The target is a Sel1 repeat family protein from Rhodanobacteraceae.

Target sequence: MNMKIEEAREKLESACLLYETGERTKSVHLFLEAARLGNIQAQVNLANIYDEGDGLRKNFEKARFWYKKATSSGSAEAAYNLGISYKNRKNVRWSAYWLSIAQAMGDEDAKEQLRNLKKLAK

Starting nanobody, numbered sequentially along its chain: EVQLVESGGGLVQPGGSLRLSCAASGRTSSIIAMAWYRQAPGKGRELVAGILRSGSTSYADSVKGRFTISRDNAKNTLYLQMNSLRPEDTAVYYCVALTEGAVVWPRGGERNALYWGQGTLVTVSS

Predicted starting complex, target first:
């Protein structure tokens, strides 16, 4: 248990270093390893990378998978980010759903986003 | 808000040794990784060696067995021991520190921050 958690954290930190120094594609491999070991921050970072297409081609299906996995592990940030991702794709129904989950998990920014969605959805 | 100052570069003959130092100051408790990069004339920069907060190390293939990265946490100082130096090791060597943060695209917050030193020149020549 502790060795798996520590291994995941080391892979996350190595991935972050590679990412920030411009080795974006190489960093994805380490983010994936850390995410598979259960590191929530790696799962969120990997989802953000797939959603943005930073260092690889955009892949919403993979972004959604990792956002959902991180949310199920308690990440309000993942739920918020997935809600924003659906908003950017003009999917108001799923955006509201995921932002509501983030709000229920204590994300204060989600409340404002839900208010803005209601204005758009008339 | 992390400052890095390298020292220890110089001129050395092939086969010689040098020890580079990098003193870190400022918000050093937030550092999660440190590394040495180098840039040879006319080439892009490349990762030479890295060390994580845990003490785990990594090396570029070109320097394995010849270079050793280490860190003195009490002094907040990163070292690179370079042995069996070759002309192709000639470069400006940079100390790099990565501070803890998130890669959070939709909104801000404390992001990872990457800090670079000024560089120290290592010349390996007869």

All structures and binding changes here are computer predictions, not laboratory measurements.

## Position 104

What happens when the binder's CDR3 loop takes the mutation valine 104 to isoleucine?

Prediction: The variant ranks lower, so the starting design remains the baseline. Val104 rests against target Glu77, whereas Ile104 meets target Tyr19, Phe31 and Asn45. Aromatic neighbours would seem to suit isoleucine, so these contacts do not explain the drop.

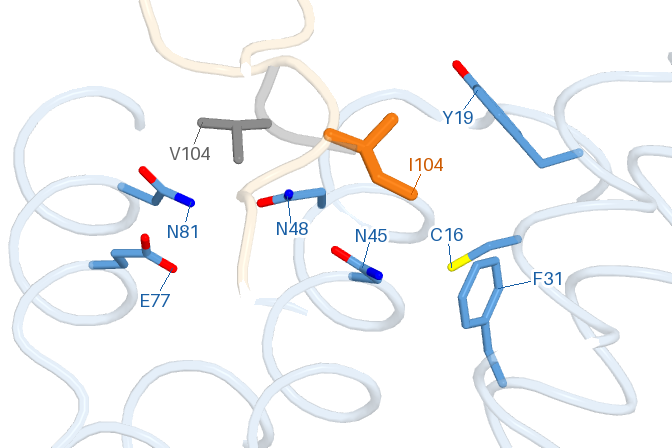
Valine 104 to isoleucine near target Tyr19, Phe31, Asn45 and Glu77, with the old side chain gray, the new one orange and target residues blue. Each close-up shows one of several predicted models, with close polar atoms joined by dashes; some don't hold up in repeat predictions, and the text doesn't count them.

## Position 56

Does serine 56 to threonine, in CDR2, make a difference?

Prediction: The ranking is about level, and serine stays. Both side chains hydrogen-bond to target Glu10, and the extra methyl group appears to add little.

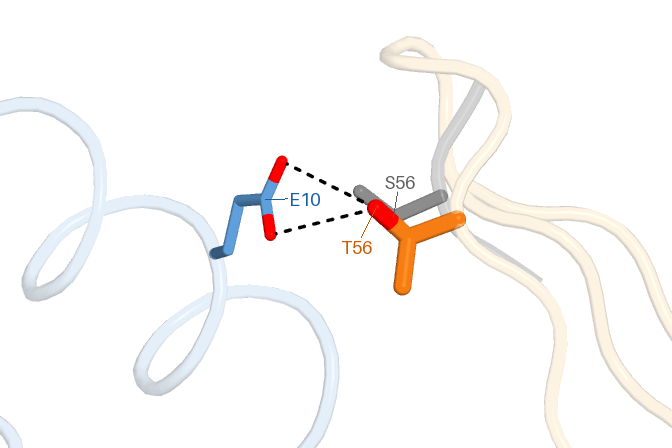
Serine 56 to threonine beside target Glu10.

## Positions 52 and 104

How does the binder fare with leucine 52 to asparagine in CDR2 and valine 104 to tyrosine in CDR3?

Prediction: It ranks far lower, and neither mutation is kept. Leu52 and Val104 lie against target Glu10 and Glu77 respectively, but the variant cannot be placed reliably on the target. Either mutation, or both, could be responsible.

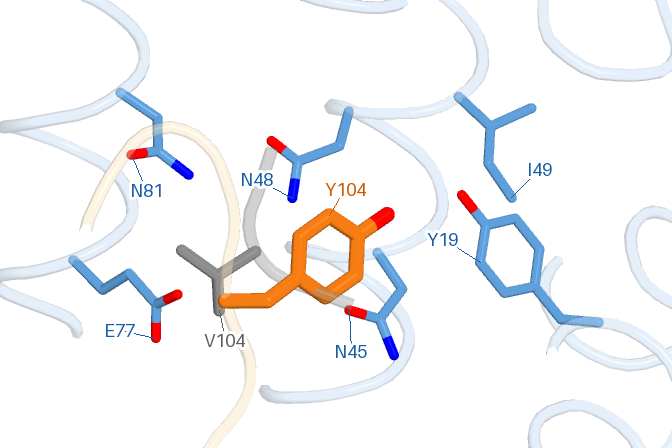
Valine 104 to tyrosine, with target Tyr19, Asn45 and Glu77.

## Position 103

What does lengthening a CDR3 side chain, valine 103 to leucine, do?

Prediction: This variant ranks higher and becomes the baseline. Val103 touches target Asn45 and bonds to it through the backbone. Leu103 instead reaches target Leu12 and Cys16, with a backbone hydrogen bond to Gln41, while binder Trp105 gains contact with target Asn45. The longer side chain probably covers a small hydrophobic patch.

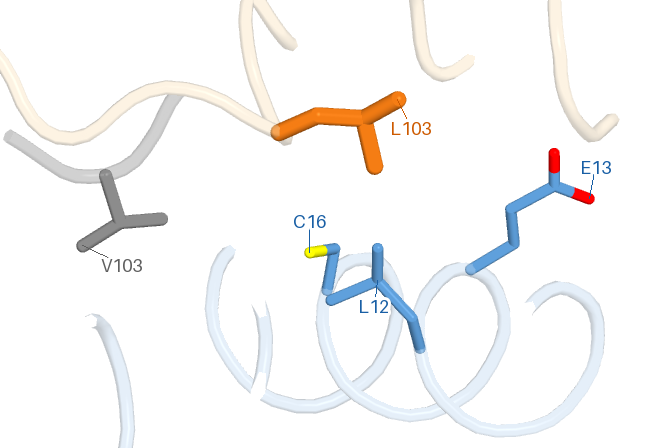
Valine 103 to leucine near target Leu12, Glu13 and Cys16, with the old binder overlaid on the new pose.

## Position 107

What if CDR3 trades a charge for a ring, arginine 107 to tyrosine?

Prediction: The result ranks lower, so arginine remains. Binder Arg107 lies against target Tyr80 and forms salt bridges with Asp107 and Asp109. Tyrosine hydrogen-bonds to target Asp51 and touches Asn81 and Ile84, which apparently does not repay the lost charge pairing.

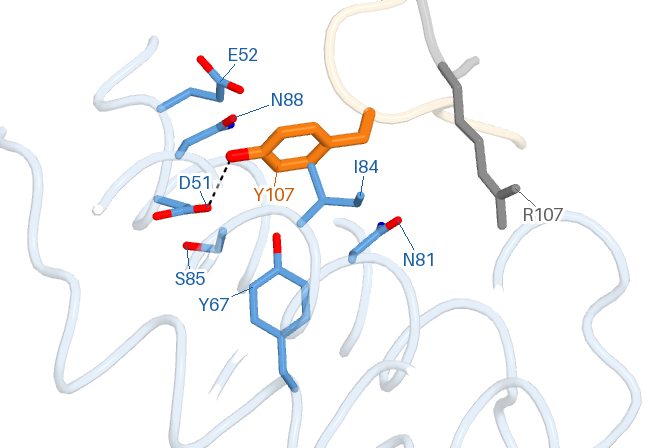
Arginine 107 to tyrosine, with target Asp51, Asn81 and Ile84.

## Position 52

What follows from removing a CDR2 side chain with leucine 52 to glycine?

Prediction: The variant ranks far lower and is dropped. Leucine leans on target Glu10, while glycine only grazes Glu13. The binder shifts: its Ala35 and Tyr37 gain contacts with target Leu17, but Tyr37 loses its hydrogen bond to target Thr21, and binder Leu98 leaves target Leu17 and Glu20. Leucine's bulk may help seat the binder on this helix.

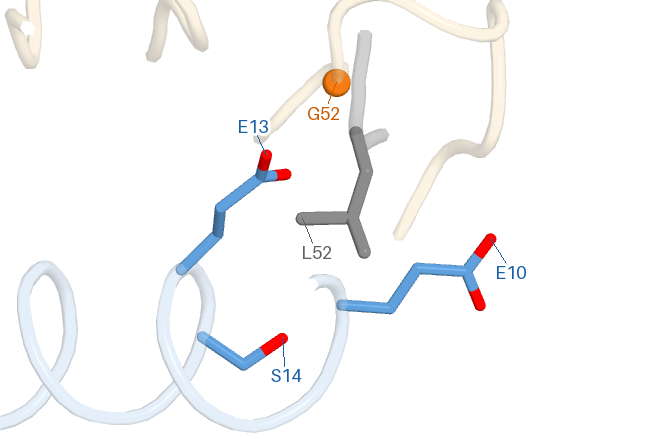
Leucine 52 to glycine beside target Glu10, Glu13 and Ser14.

## Positions 102 and 103

How do alanine 102 to tyrosine and leucine 103 to threonine work together in CDR3?

Prediction: The pair ranks far lower, and the baseline stands. Ala102 only brushes target Cys16 and Glu20, whereas Tyr102 meets target Leu12 and Gln41 and hydrogen-bonds to Glu13. Thr103 gives up leucine's hydrophobic contacts for hydrogen bonds to target Gln41 and Glu77. The pose moves, and binder Arg107 loses both salt bridges. These losses may outweigh the gains, though neither mutation can be blamed alone.

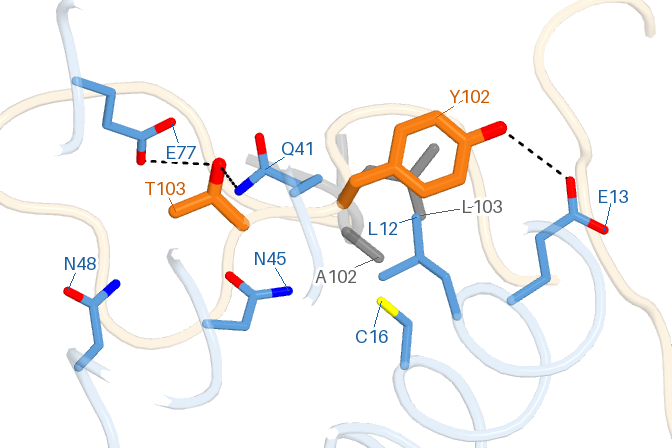
Alanine 102 to tyrosine and leucine 103 to threonine near target Leu12, Gln41 and Glu77, with the old binder overlaid on the new pose.

## Positions 58 and 106

What comes of serine 58 to leucine in CDR2 with proline 106 to arginine in CDR3?

Prediction: Together they rank higher, and both enter the baseline. Neither original residue holds a lasting contact. Leu58 just skims target Ser14, while Arg106 lies against target Tyr80 and forms salt bridges with Asp107 and Asp109. The binder resettles, bringing its Ala35 onto target Leu17 and taking its Leu103 off target Cys16. Charge pairing is a plausible source of the gain, but this variant does not separate the mutations.

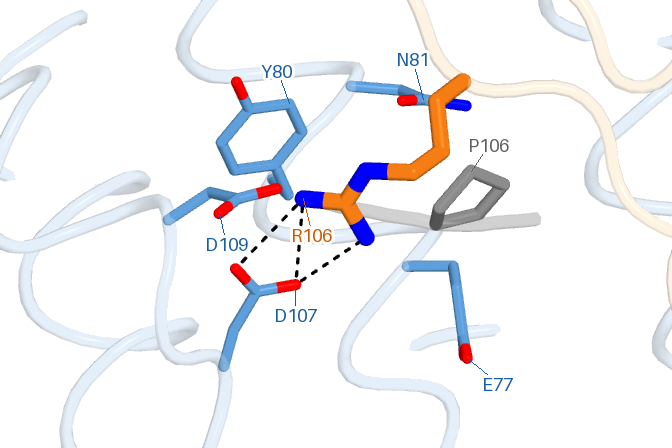
Proline 106 to arginine near target Tyr80, Asp107 and Asp109, with the old binder overlaid on the new pose.

## A ring at 106

How does that site respond to arginine 106 to histidine?

Prediction: Histidine ranks lower, so arginine stays. His106 touches target Glu77, Tyr80 and Asp109, but a hydrogen bond to Asp107 replaces the salt bridges. A shorter, mostly neutral side chain probably suits this acidic loop less well.

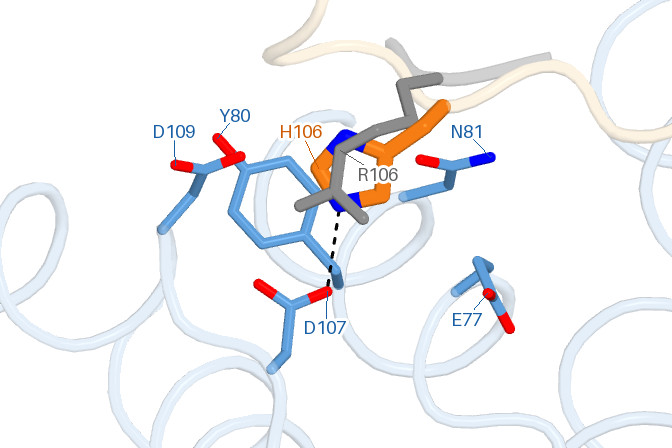
Arginine 106 to histidine, with target Glu77, Tyr80, Asp107 and Asp109.

## A charge at 52

Back in CDR2, what is the effect of leucine 52 to aspartate?

Prediction: It ranks far lower, and leucine is retained. In this baseline, Leu52 rests on target Glu10 and Glu13. Aspartate puts a negative charge near Glu13, and binder Ser54 and Ser56 lose their hydrogen bonds to target Glu10. Repulsion likely compounds the loss of packing.

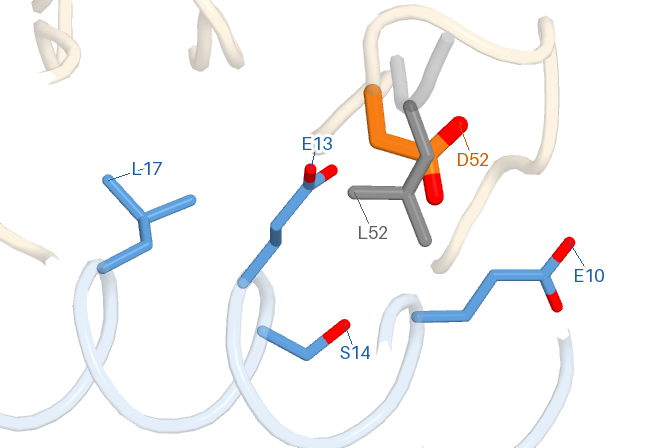
Leucine 52 to aspartate beside target Glu10 and Glu13.

## Position 29

Does serine 29 to phenylalanine, in CDR1, change anything?

Prediction: The variant ranks higher and is the new baseline. Neither residue keeps in contact with the target, so the contacts leave this gain unexplained.

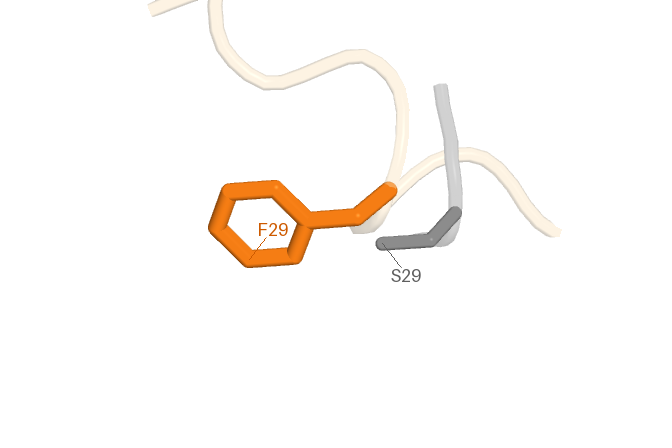
Serine 29 to phenylalanine, with no target residue near enough to show.

## A hydroxyl at 106

Where does arginine 106 to threonine leave the binder?

Prediction: It ranks far lower, and Arg106 is kept. Threonine loses arginine's hold on target Tyr80, Asp107 and Asp109. Nearby in CDR3, Val104 leaves target Val44 and Glu77, and Trp105 loses its backbone hydrogen bond to target Asn81. Arginine seems to anchor this stretch of the loop.

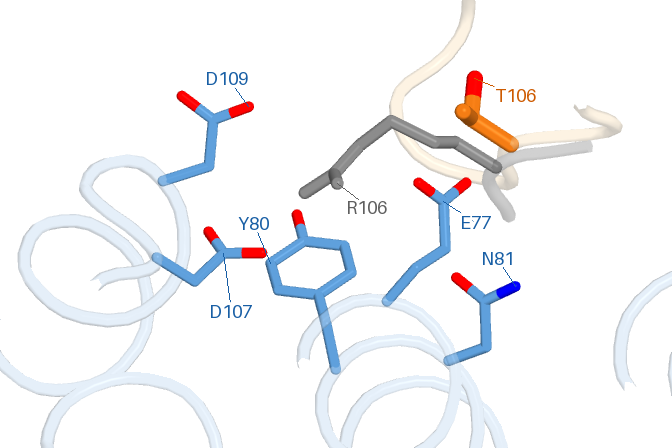
Arginine 106 to threonine, with target Tyr80, Asp107 and Asp109.

## Positions 105 and 111

What about tryptophan 105 to histidine plus arginine 111 to glutamate, both in CDR3?

Prediction: This combination ranks far lower and is set aside. His105 keeps the backbone hydrogen bonds but loses tryptophan's packing against target Tyr19, Phe31, Asn45 and Ile49. Glu111 loses arginine's salt bridges to target Glu52 and Asp54. The smaller ring, the reversed charge or both could account for the fall.

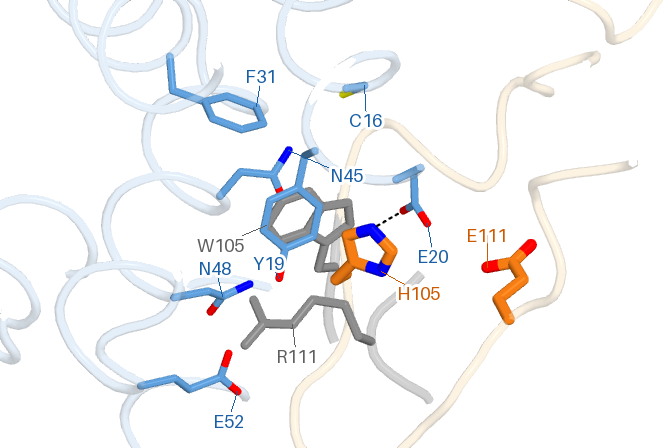
Tryptophan 105 to histidine and arginine 111 to glutamate, with target Tyr19, Phe31, Asn45 and Glu52.

## Position 111

What does the binder's arginine 111 to histidine do by itself?

Prediction: The ranking hardly moves, and the baseline is unchanged. His111 only grazes target Glu20, so the salt bridges to target Glu52 and Asp54 appear dispensable. This points toward the loss of Trp105 in the previous variant, although glutamate at 111 could carry its own penalty.

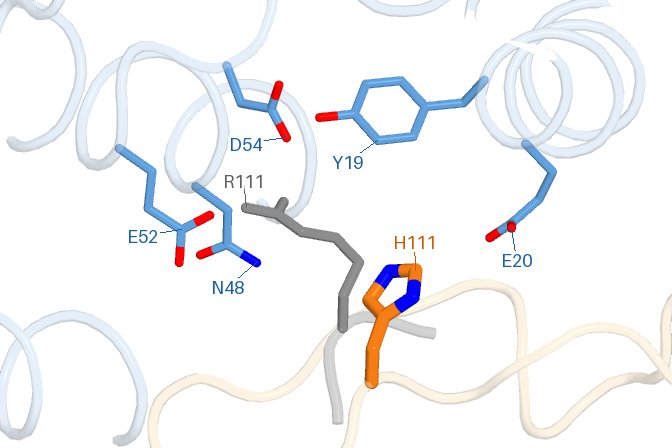
Arginine 111 to histidine, with target Glu20, Glu52 and Asp54.

## A charge at 56

How does serine 56 to arginine fare in CDR2, opposite target Glu10?

Prediction: It ranks about the same, and serine remains. Arginine lies along Glu10 and replaces the hydrogen bond with a salt bridge. The cost of desolvating and ordering a long side chain may cancel any benefit.

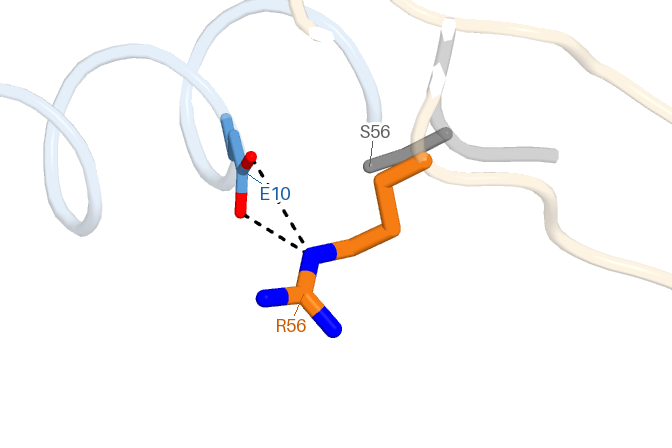
Serine 56 to arginine beside target Glu10.

## What the predictions favor

The best design ranks far higher than the start and has a confidently predicted interface. It carries serine 29 to phenylalanine, serine 58 to leucine, valine 103 to leucine and proline 106 to arginine.

Final sequence: EVQLVESGGGLVQPGGSLRLSCAASGRTFSIIAMAWYRQAPGKGRELVAGILRSGSTLYADSVKGRFTISRDNAKNTLYLQMNSLRPEDTAVYYCVALTEGALVWRRGGERNALYWGQGTLVTVSS

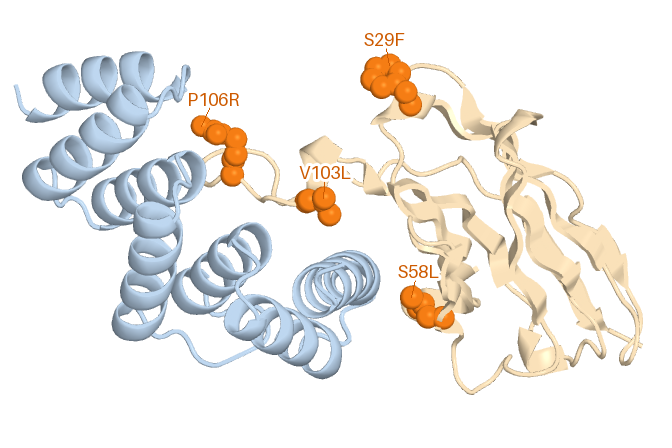
The final complex, with the target pale blue, the binder pale orange and side chains that differ from the start as orange spheres.

CDR3 carries much of the modelled interface. The predictions favor leucine at 103 against target Leu12, valine over isoleucine at 104, and probably tryptophan at 105 against target Tyr19, Phe31 and Ile49. They also favor arginine at 106, facing target Asp107 and Asp109, and at 107, which ends up paired with target Asp51 and Glu52. In CDR2, they favor leucine's uncharged bulk at 52 against target Glu10 and Glu13.

Binder position 56 tolerates threonine or arginine, 111 tolerates histidine, and Phe29 is favored for no evident reason. The changes to avoid are stripping the side chain from 52, placing an acid there, and replacing the arginines at 106 and 107 with neutral residues.